Substitutions in a nanobody directed at a Paenibacillus protein

The starting design was a nanobody (VHH) modelled against a mostly helical face of a colicin D immunity protein domain-containing protein from Paenibacillus. Every structure and every effect on binding described here came from computation, not experiment.

Target sequence: MIEIITKVETLFEAAILASNKADAKPFLSEIRSLEVSLNLTPYLRIVFNEFLAYAENASGQVKEKEHWKAAAEQSLYKLTSGLR

Starting nanobody: EVQLVESGGGLVQPGGSLTLSCAASGSISSILNMAWYRQAPGKKRELVAGIYRDGDTIYMDSVKGRFTISRDNAKNSVYLQMNSLRAEDTAVYYCAANTYIGGVRERYWGQGTLVTVSS

This is the structural model for those sequences.
Amino acid sequence: MIEIITKVETLFEAAILASNKADAKPFLSEIRSLEVSLNLTPYLRIVFNEFLAYAENASGQVKEKEHWKAAAEQSLYKLTSGLR
Amino acid sequence: EVQLVESGGGLVQPGGSLTLSCAASGSISSILNMAWYRQAPGKKRELVAGIYRDGDTIYMDSVKGRFTISRDNAKNSVYLQMNSLRAEDTAVYYCAANTYIGGVRERYWGQGTLVTVSS
């Protein structure tokens, strides 16, 4: 479990650092593929989907990058706290 | 605790190659992954490449195809082979390790090694 969480966190960092949304997409897709490994409850699946949506909004050269990044970080914190 | 020591930085011409090394010591069994970051003057420290415990790797697109991360478990070391170097690769390169022990996650950094790509 902790190893999968660490992969999600590293891929999120890579997605935020990517130069554009197209370059971020492979990292976000890999995060999506890890969903089954997290064994999410229905609630945490909602949080996971929010996280990915916010991470995508934060990726690339976007006007409100810090807003979307902060939103993604908050959803990630809820997710990791719920996984215990 | 984990200690990380980088080596291999230096001055190279564009198109040249360097190999960076990072030796880990201490509580090495607690390491979940290791990664290389770099920080150019006036910029934030940014991920370059990482390697997970299971051997999976990640590369930023700016270095993919030119840089290779690898691990030698016998020496508790990771390496960054840097080929086709460009001026924009000039930075201090840092080794990082993420650890998990006793319910606590920590991140450790090396001291950094300078890579300068200049004519």
């Amino acid at each position: 479990m902790i190893e999968i969480i660490t992969k999600v966190e590293t891929l999120f960092e890579a997605a935020i650092l990517a130069s554009n949304k197209a370059d971020a997409k492979p990292f976000l897709s890999e995060i999506r593929s890890l969903e089954v490994s997290l064994n999410l409850t229905p609630y945490l699946r909602i949080v996971f989907n929010e996280f990915l949506a916010y991470a995508e909004n934060a990726s690339g050269q976007v006007k409100e990058k810090e807003h979307w990044k902060a939103a993604a970080e908050q959803s990630l914190y809820k997710l990791t706290s719920g996984l215990r | 605790e984990v200690q990380l020591v980088e080596s291999g930085g230096g001055l190279v011409q564009p198109g040249g190659s360097l190999t960076l090394s990072c030796a880990a010591s201490g509580s090495i069994s607690s390491i979940l992954n290791m990664a290389w970051y770099r920080q150019a003057p006036g910029k934030k420290r940014e991920l370059v490449a990482g390697i997970y415990r299971d051997g999976d790797t990640i590369y930023m697109d700016s270095v993919k195809g030119r840089f290779t991360i690898s691990r030698d478990n016998a020496k508790n070391s990771v390496y960054l082979q840097m080929n086709s170097l460009r001026a924009e690769d000039t930075a201090v390169y840092y080794c990082a390790a993420n650890t998990y022990i006793g319910g606590v996650r920590e991140r450790y950094w090396g001291q950094g090694t300078l890579v300068t790509v200049s004519s």

Residues are numbered sequentially along each chain, not by an antibody scheme. The binder's L32 in CDR1 and Y100 and R105 in CDR3 gathered around target I2, with R105 also forming a salt bridge to target E9. In CDR2, Y52 and I58 together covered target K7, T10, L11 and F27, while R53 paired with target E3, and D54 and D56 with target K7. The framework took part too: Y37 hydrogen-bonded to target E13, and L47 and M60 rested against target A14. Each variant was made from, and compared with, the best design so far, called the incumbent.

The first variant, Y59V, replaced a CDR2 tyrosine that only grazed target F27. It ranked about level with the start and was not kept. Valine remained just as peripheral, and a new hydrogen bond from binder D61 to target S19 brought no evident advantage.

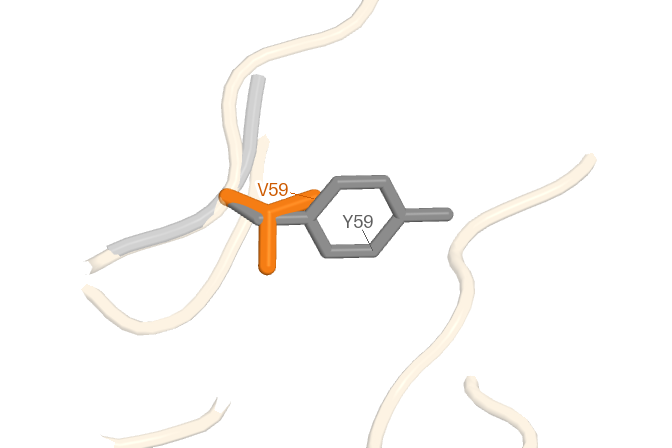
Y59V, with the old side chain gray and the new one orange; target residues, blue in the close-ups, are too distant to appear here. Throughout, dashed lines are the polar contacts of just the one model drawn; the discussion ignores those that don't recur across predictions.

Y52Q put a flexible amide in place of the ring lying against target K7 and T10. Predicted binding was essentially unchanged. Glutamine touched only K7, but binder N33 gained a hydrogen bond to T10, perhaps offsetting the lost packing.

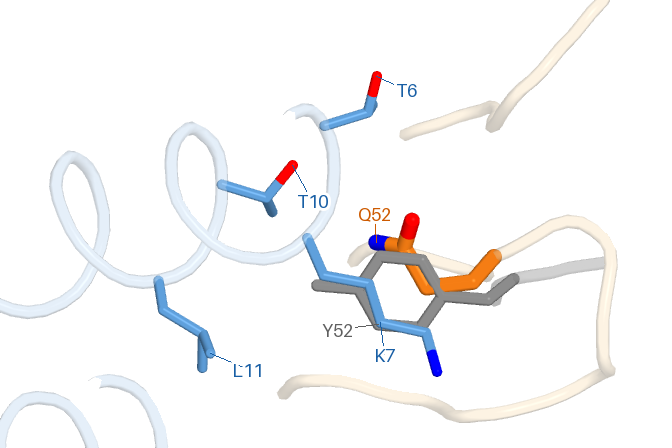
Y52Q beside target T6, K7, T10 and L11.

I58F enlarged the CDR2 side chain nestled against target T10, L11 and F27. This variant ranked worse. It could not be placed reliably on the target, so crowding by the rigid ring is only a possible explanation.

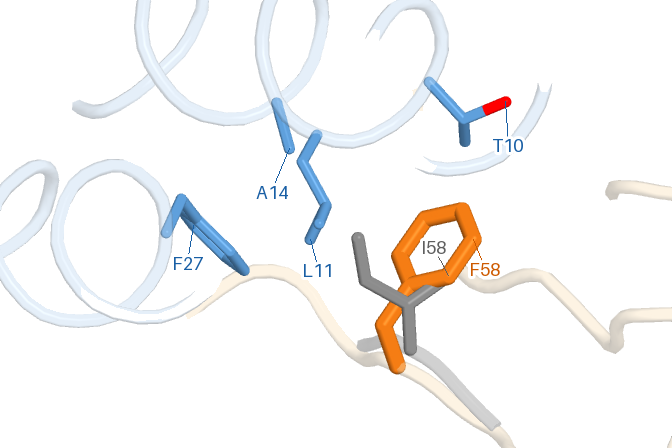
I58F with target T10, L11, A14 and F27.

Y52F removed just the hydroxyl from the tyrosine covering target K7 and T10. The result was a predicted gain, and the variant became the incumbent. Phenylalanine kept those contacts and binder N33 hydrogen-bonded to T10, although binder I58 drew away from target T10 and L11. A wholly nonpolar ring may better suit the lysine's hydrocarbon stem and the threonine's methyl group.

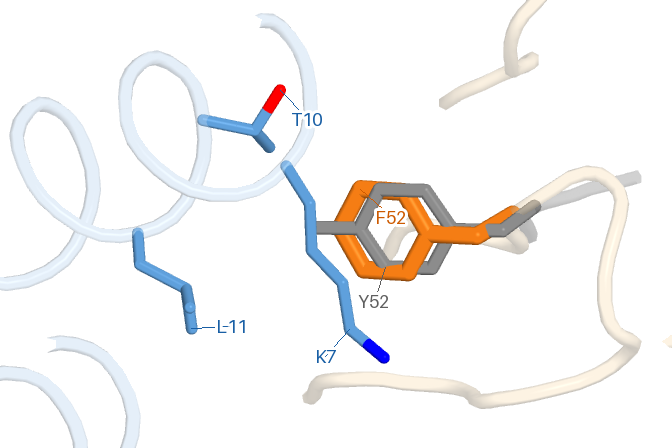
Y52F alongside target K7, T10 and L11.

F52M exchanged that ring on target K7 and T10 for a flexible hydrophobic chain. It was predicted to diminish binding. Methionine reached the same residues, but the salt bridge from binder D54 to K7 disappeared, suggesting that the ring helped position the lysine.

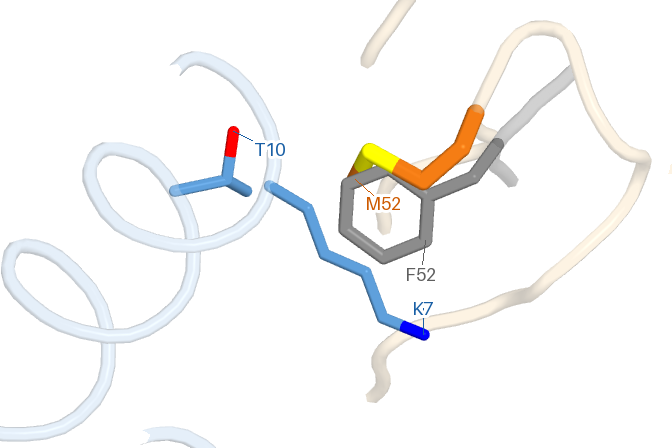
F52M with target K7 and T10.

In CDR1, L32D introduced an acid where leucine leaned on target I2 and T6. A large predicted loss followed, and the model settled on no dependable arrangement. Aspartate is short and costly to strip of water, which probably made it a poor partner for isoleucine.

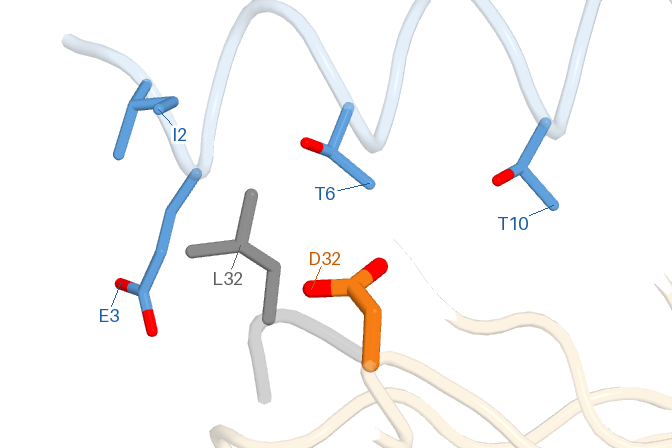
L32D near target I2, E3, T6 and T10.

D56E lengthened an acid that lay against target K7 and paired with its charge, close to the similarly acidic target E30. The ranking hardly moved, and aspartate stayed. Glutamate preserved both the salt bridge and the potential repulsion, presumably leaving their balance intact.

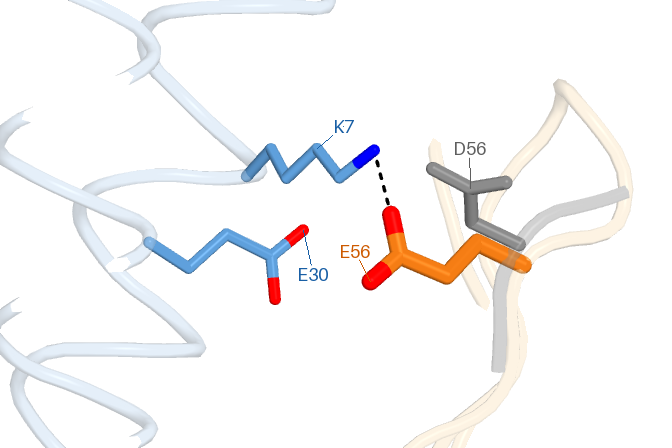
D56E with target K7 and E30.

R105H altered the CDR3 arginine that touched target I2 and bridged to target E9. It ranked far worse, with no trustworthy model of the complex. Histidine, being shorter and mostly neutral, was unlikely to sustain the salt bridge.

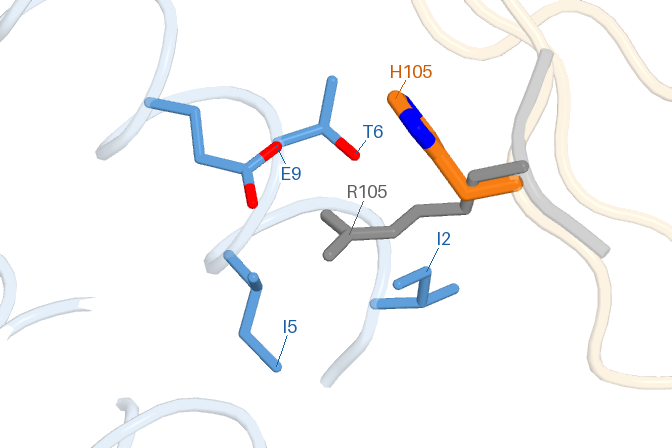
R105H beside target I2, I5, T6 and E9.

F52I placed a branched aliphatic residue where phenylalanine met target K7 and T10. The predicted loss was large. The binder's placement became uncertain, but hydrophobicity alone appeared insufficient, possibly because a side chain branching near the backbone cannot lie as a flat ring does.

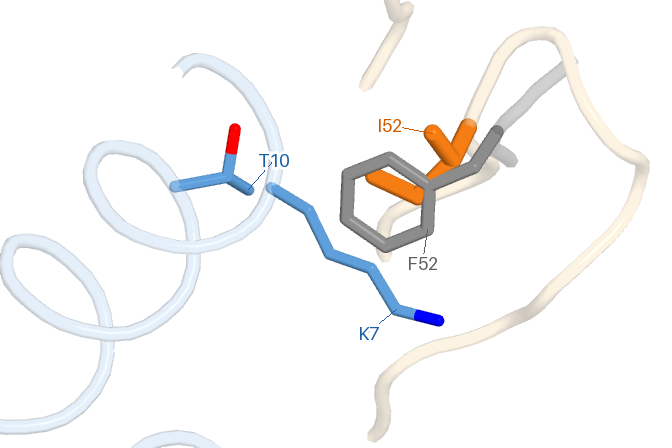
F52I near target K7 and T10.

R107W replaced another CDR3 arginine, which in the incumbent formed a salt bridge with target E13. It was predicted to diminish binding sharply. No reliable structure emerged, so the cost of losing the charge could not be separated from that of adding a bulky indole.

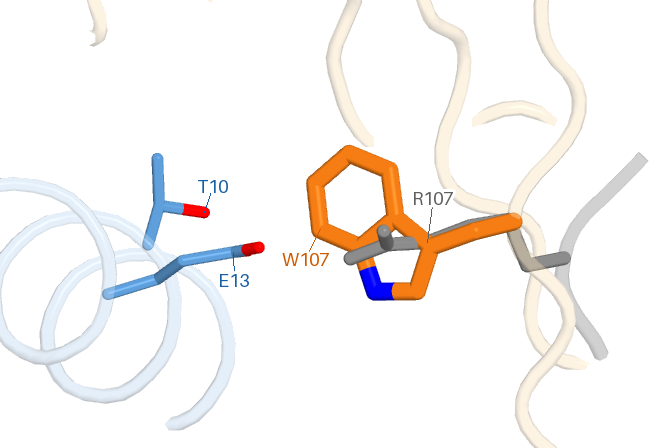
R107W with target T10 and E13.

F52T swapped the ring over target K7 and T10 for a small polar residue. This ranked far worse and left the binding geometry unresolved. Threonine shares isoleucine's branch at the beta carbon, supporting the inference that short, branched side chains fitted this site badly.

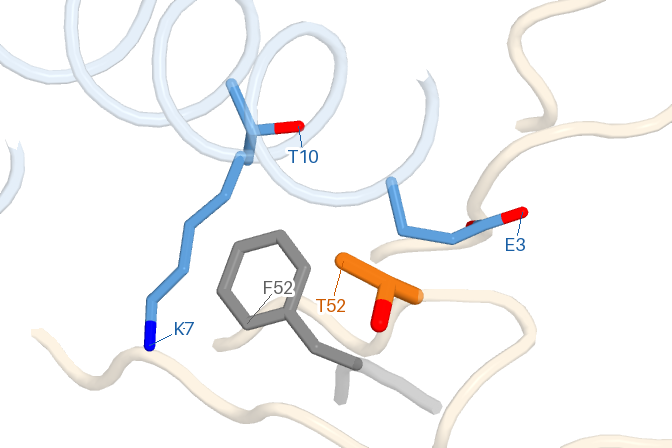
F52T alongside target E3, K7 and T10.

R105L put a hydrocarbon in place of the arginine contacting target I2 and E9. The outcome was a predicted loss. Leucine still touched I2 but could not pair with E9, pointing to a role for the charge. The retained packing may explain why it fared less badly than histidine.

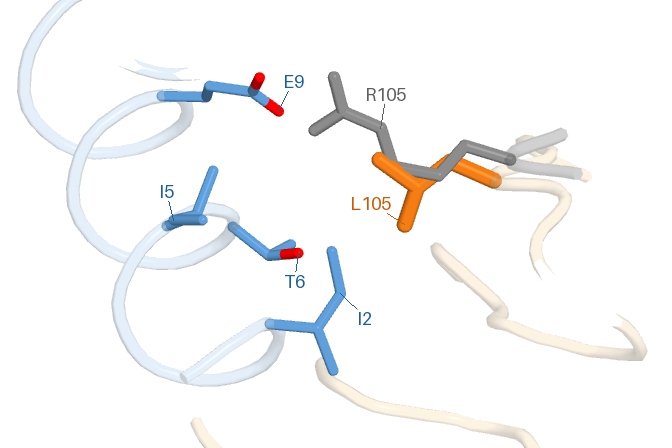
R105L near target I2, I5, T6 and E9.

Y59A cut the tyrosine at the fringe of target F27 down to a methyl group. It was predicted to boost binding greatly, and A59 joined F52 in the incumbent. Alanine itself scarcely reached the target, but binder I58 regained target L11, binder M60 met target A18, and binder R105 hydrogen-bonded to target T6. The effect was probably indirect, letting neighbours settle closer. Valine may have been too bulky to do the same, although it had been tested with Y52 still present.

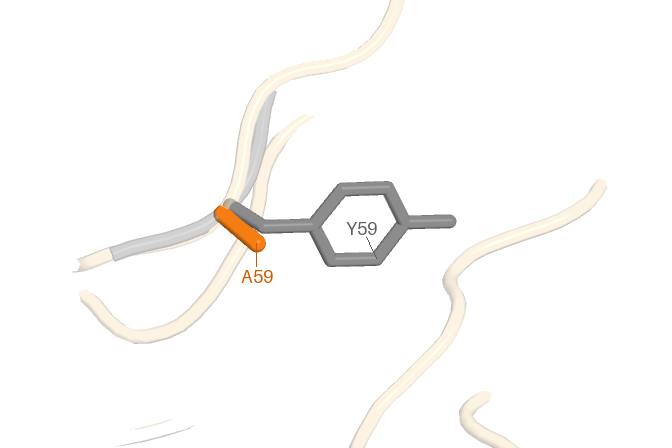
Y59A, with no target residue near enough to draw.

F52Y then restored the hydroxyl to the ring on target K7 and T10. The variant ranked far worse. Tyrosine kept that packing, but binder N33 lost its hydrogen bond to T10 and binder L32 lost contact with target E3. Phenylalanine was thus preferred in both backgrounds, perhaps because the hydroxyl disturbed the fit of nearby CDR1.

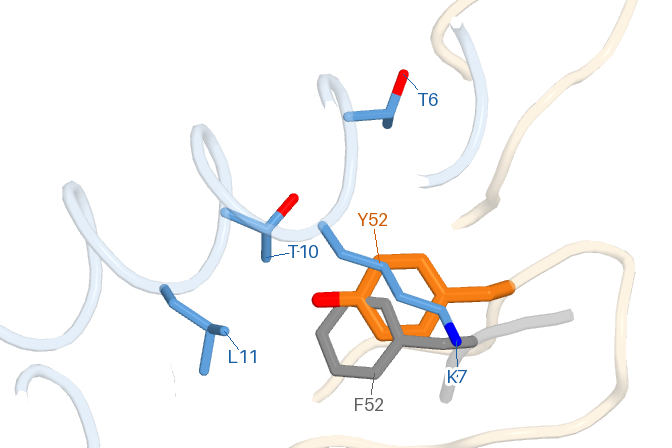
F52Y with target T6, K7, T10 and L11.

N33L replaced the CDR1 asparagine hydrogen-bonded to target T10 with a nonpolar residue of similar size. It gave a predicted gain and was carried forward with F52 and A59. Leucine packed against T10, as did binder I58, while binder F52 extended its contact to target T6. Some packing on target E3 and A18 was lost, but a snugger nonpolar cluster apparently outweighed both that and the missing hydrogen bond.

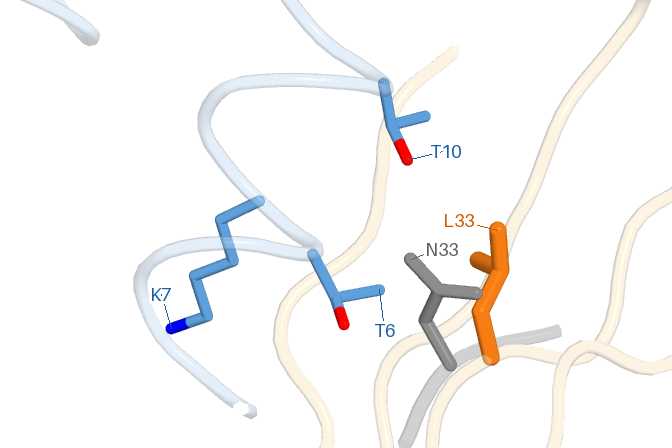
N33L beside target T6, K7 and T10.

Y100R brought a positive charge to the CDR3 position where tyrosine rested on target I2. The result was a large predicted loss. Arginine still reached I2 but sat near target R84, and binder Y37, E46 and I58 lost packing on target E13, L17 and T10, respectively. Repulsion between the arginines may have shifted the wider interface.

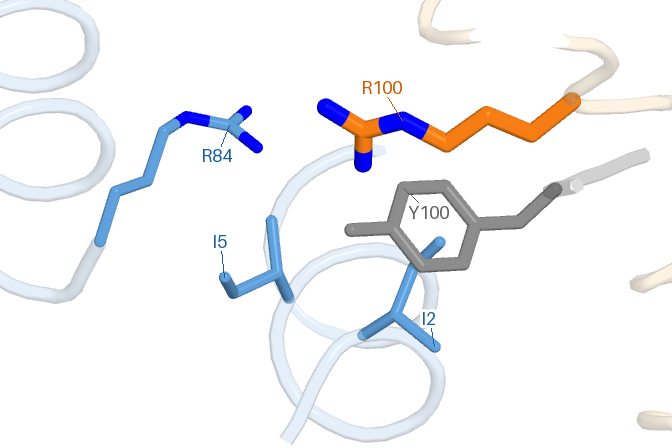
Y100R with target I2, I5 and R84.

D56Q neutralised the aspartate that lay against target K7 and formed a salt bridge with it. Predicted binding held steady, and the incumbent remained. Glutamine hydrogen-bonded to target K7 and E30, plausibly compensating for the lost ion pair.

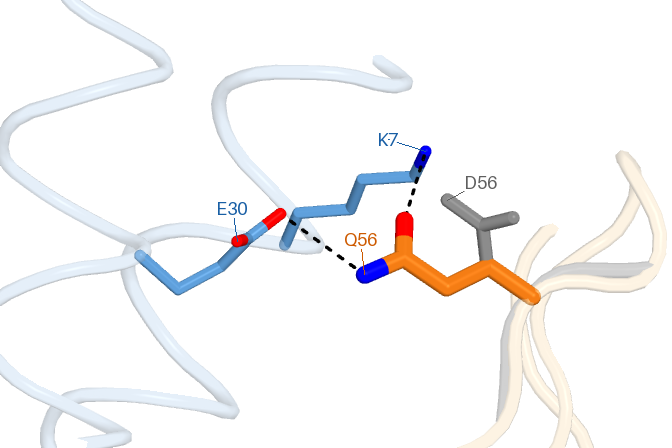
D56Q alongside target K7 and E30.

L32I exchanged the leucine on target I2 and T6 for its isomer. It ranked about the same and was not adopted. Isoleucine touched target E3 and T6, while binder L33 moved from target T10 to T6. The site seemed to accept either shape of nonpolar side chain.

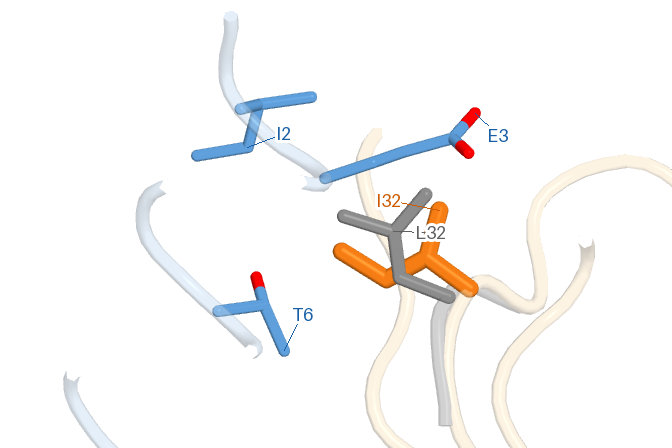
L32I near target I2, E3 and T6.

R105K substituted another basic residue for the arginine engaging target I2 and E9. There was no appreciable predicted change, so arginine stayed. Lysine gave up I2 but kept the salt bridge to E9. Since leucine had done the reverse and ranked worse, charge appeared to matter more than packing here.

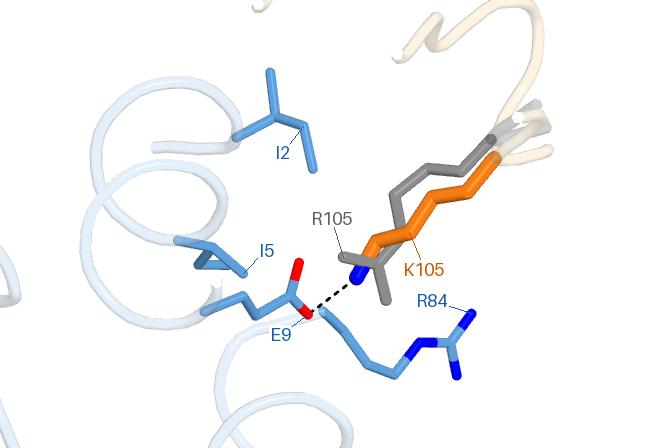
R105K with target I2, I5, E9 and R84.

The best design overall carried N33L+Y52F+Y59A. It ranked far better than the start, and its interface was predicted with confidence.

Final nanobody: EVQLVESGGGLVQPGGSLTLSCAASGSISSILLMAWYRQAPGKKRELVAGIFRDGDTIAMDSVKGRFTISRDNAKNSVYLQMNSLRAEDTAVYYCAANTYIGGVRERYWGQGTLVTVSS

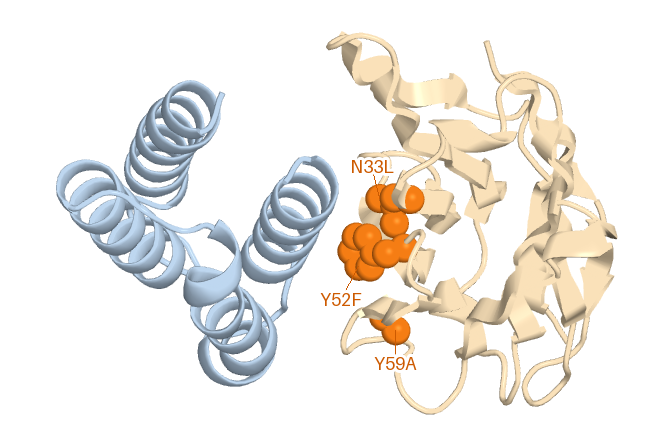
The whole final complex, with the target pale blue, the binder pale orange and the side chains of N33L+Y52F+Y59A as orange spheres.

Against this target, the predictions favored a nonpolar centre over target T6, K7, T10 and L11, built from leucine at binder position 33, phenylalanine at 52 and isoleucine at 58. Alanine was preferred at neighbouring position 59, despite making almost no contact itself. Near the start of the target's first helix, they favored leucine or isoleucine at binder position 32 and tyrosine over arginine at 100.

Around that centre, the predictions favored a long, positive side chain at binder position 105 to meet target E9, and retention of arginine at 107 near target E13. Binder position 56 accepted an acid or glutamine facing target K7. Binder R53 and D54 supplied further salt bridges, and framework Y37, E46, L47, M60 and D61 extended the interface, though none of these was varied. The changes to avoid in the binder were an acid at 32, a polar, flexible or beta-branched replacement for F52, a bulky ring at 58 or 107, a positive charge at 100, and loss of the charge at 105.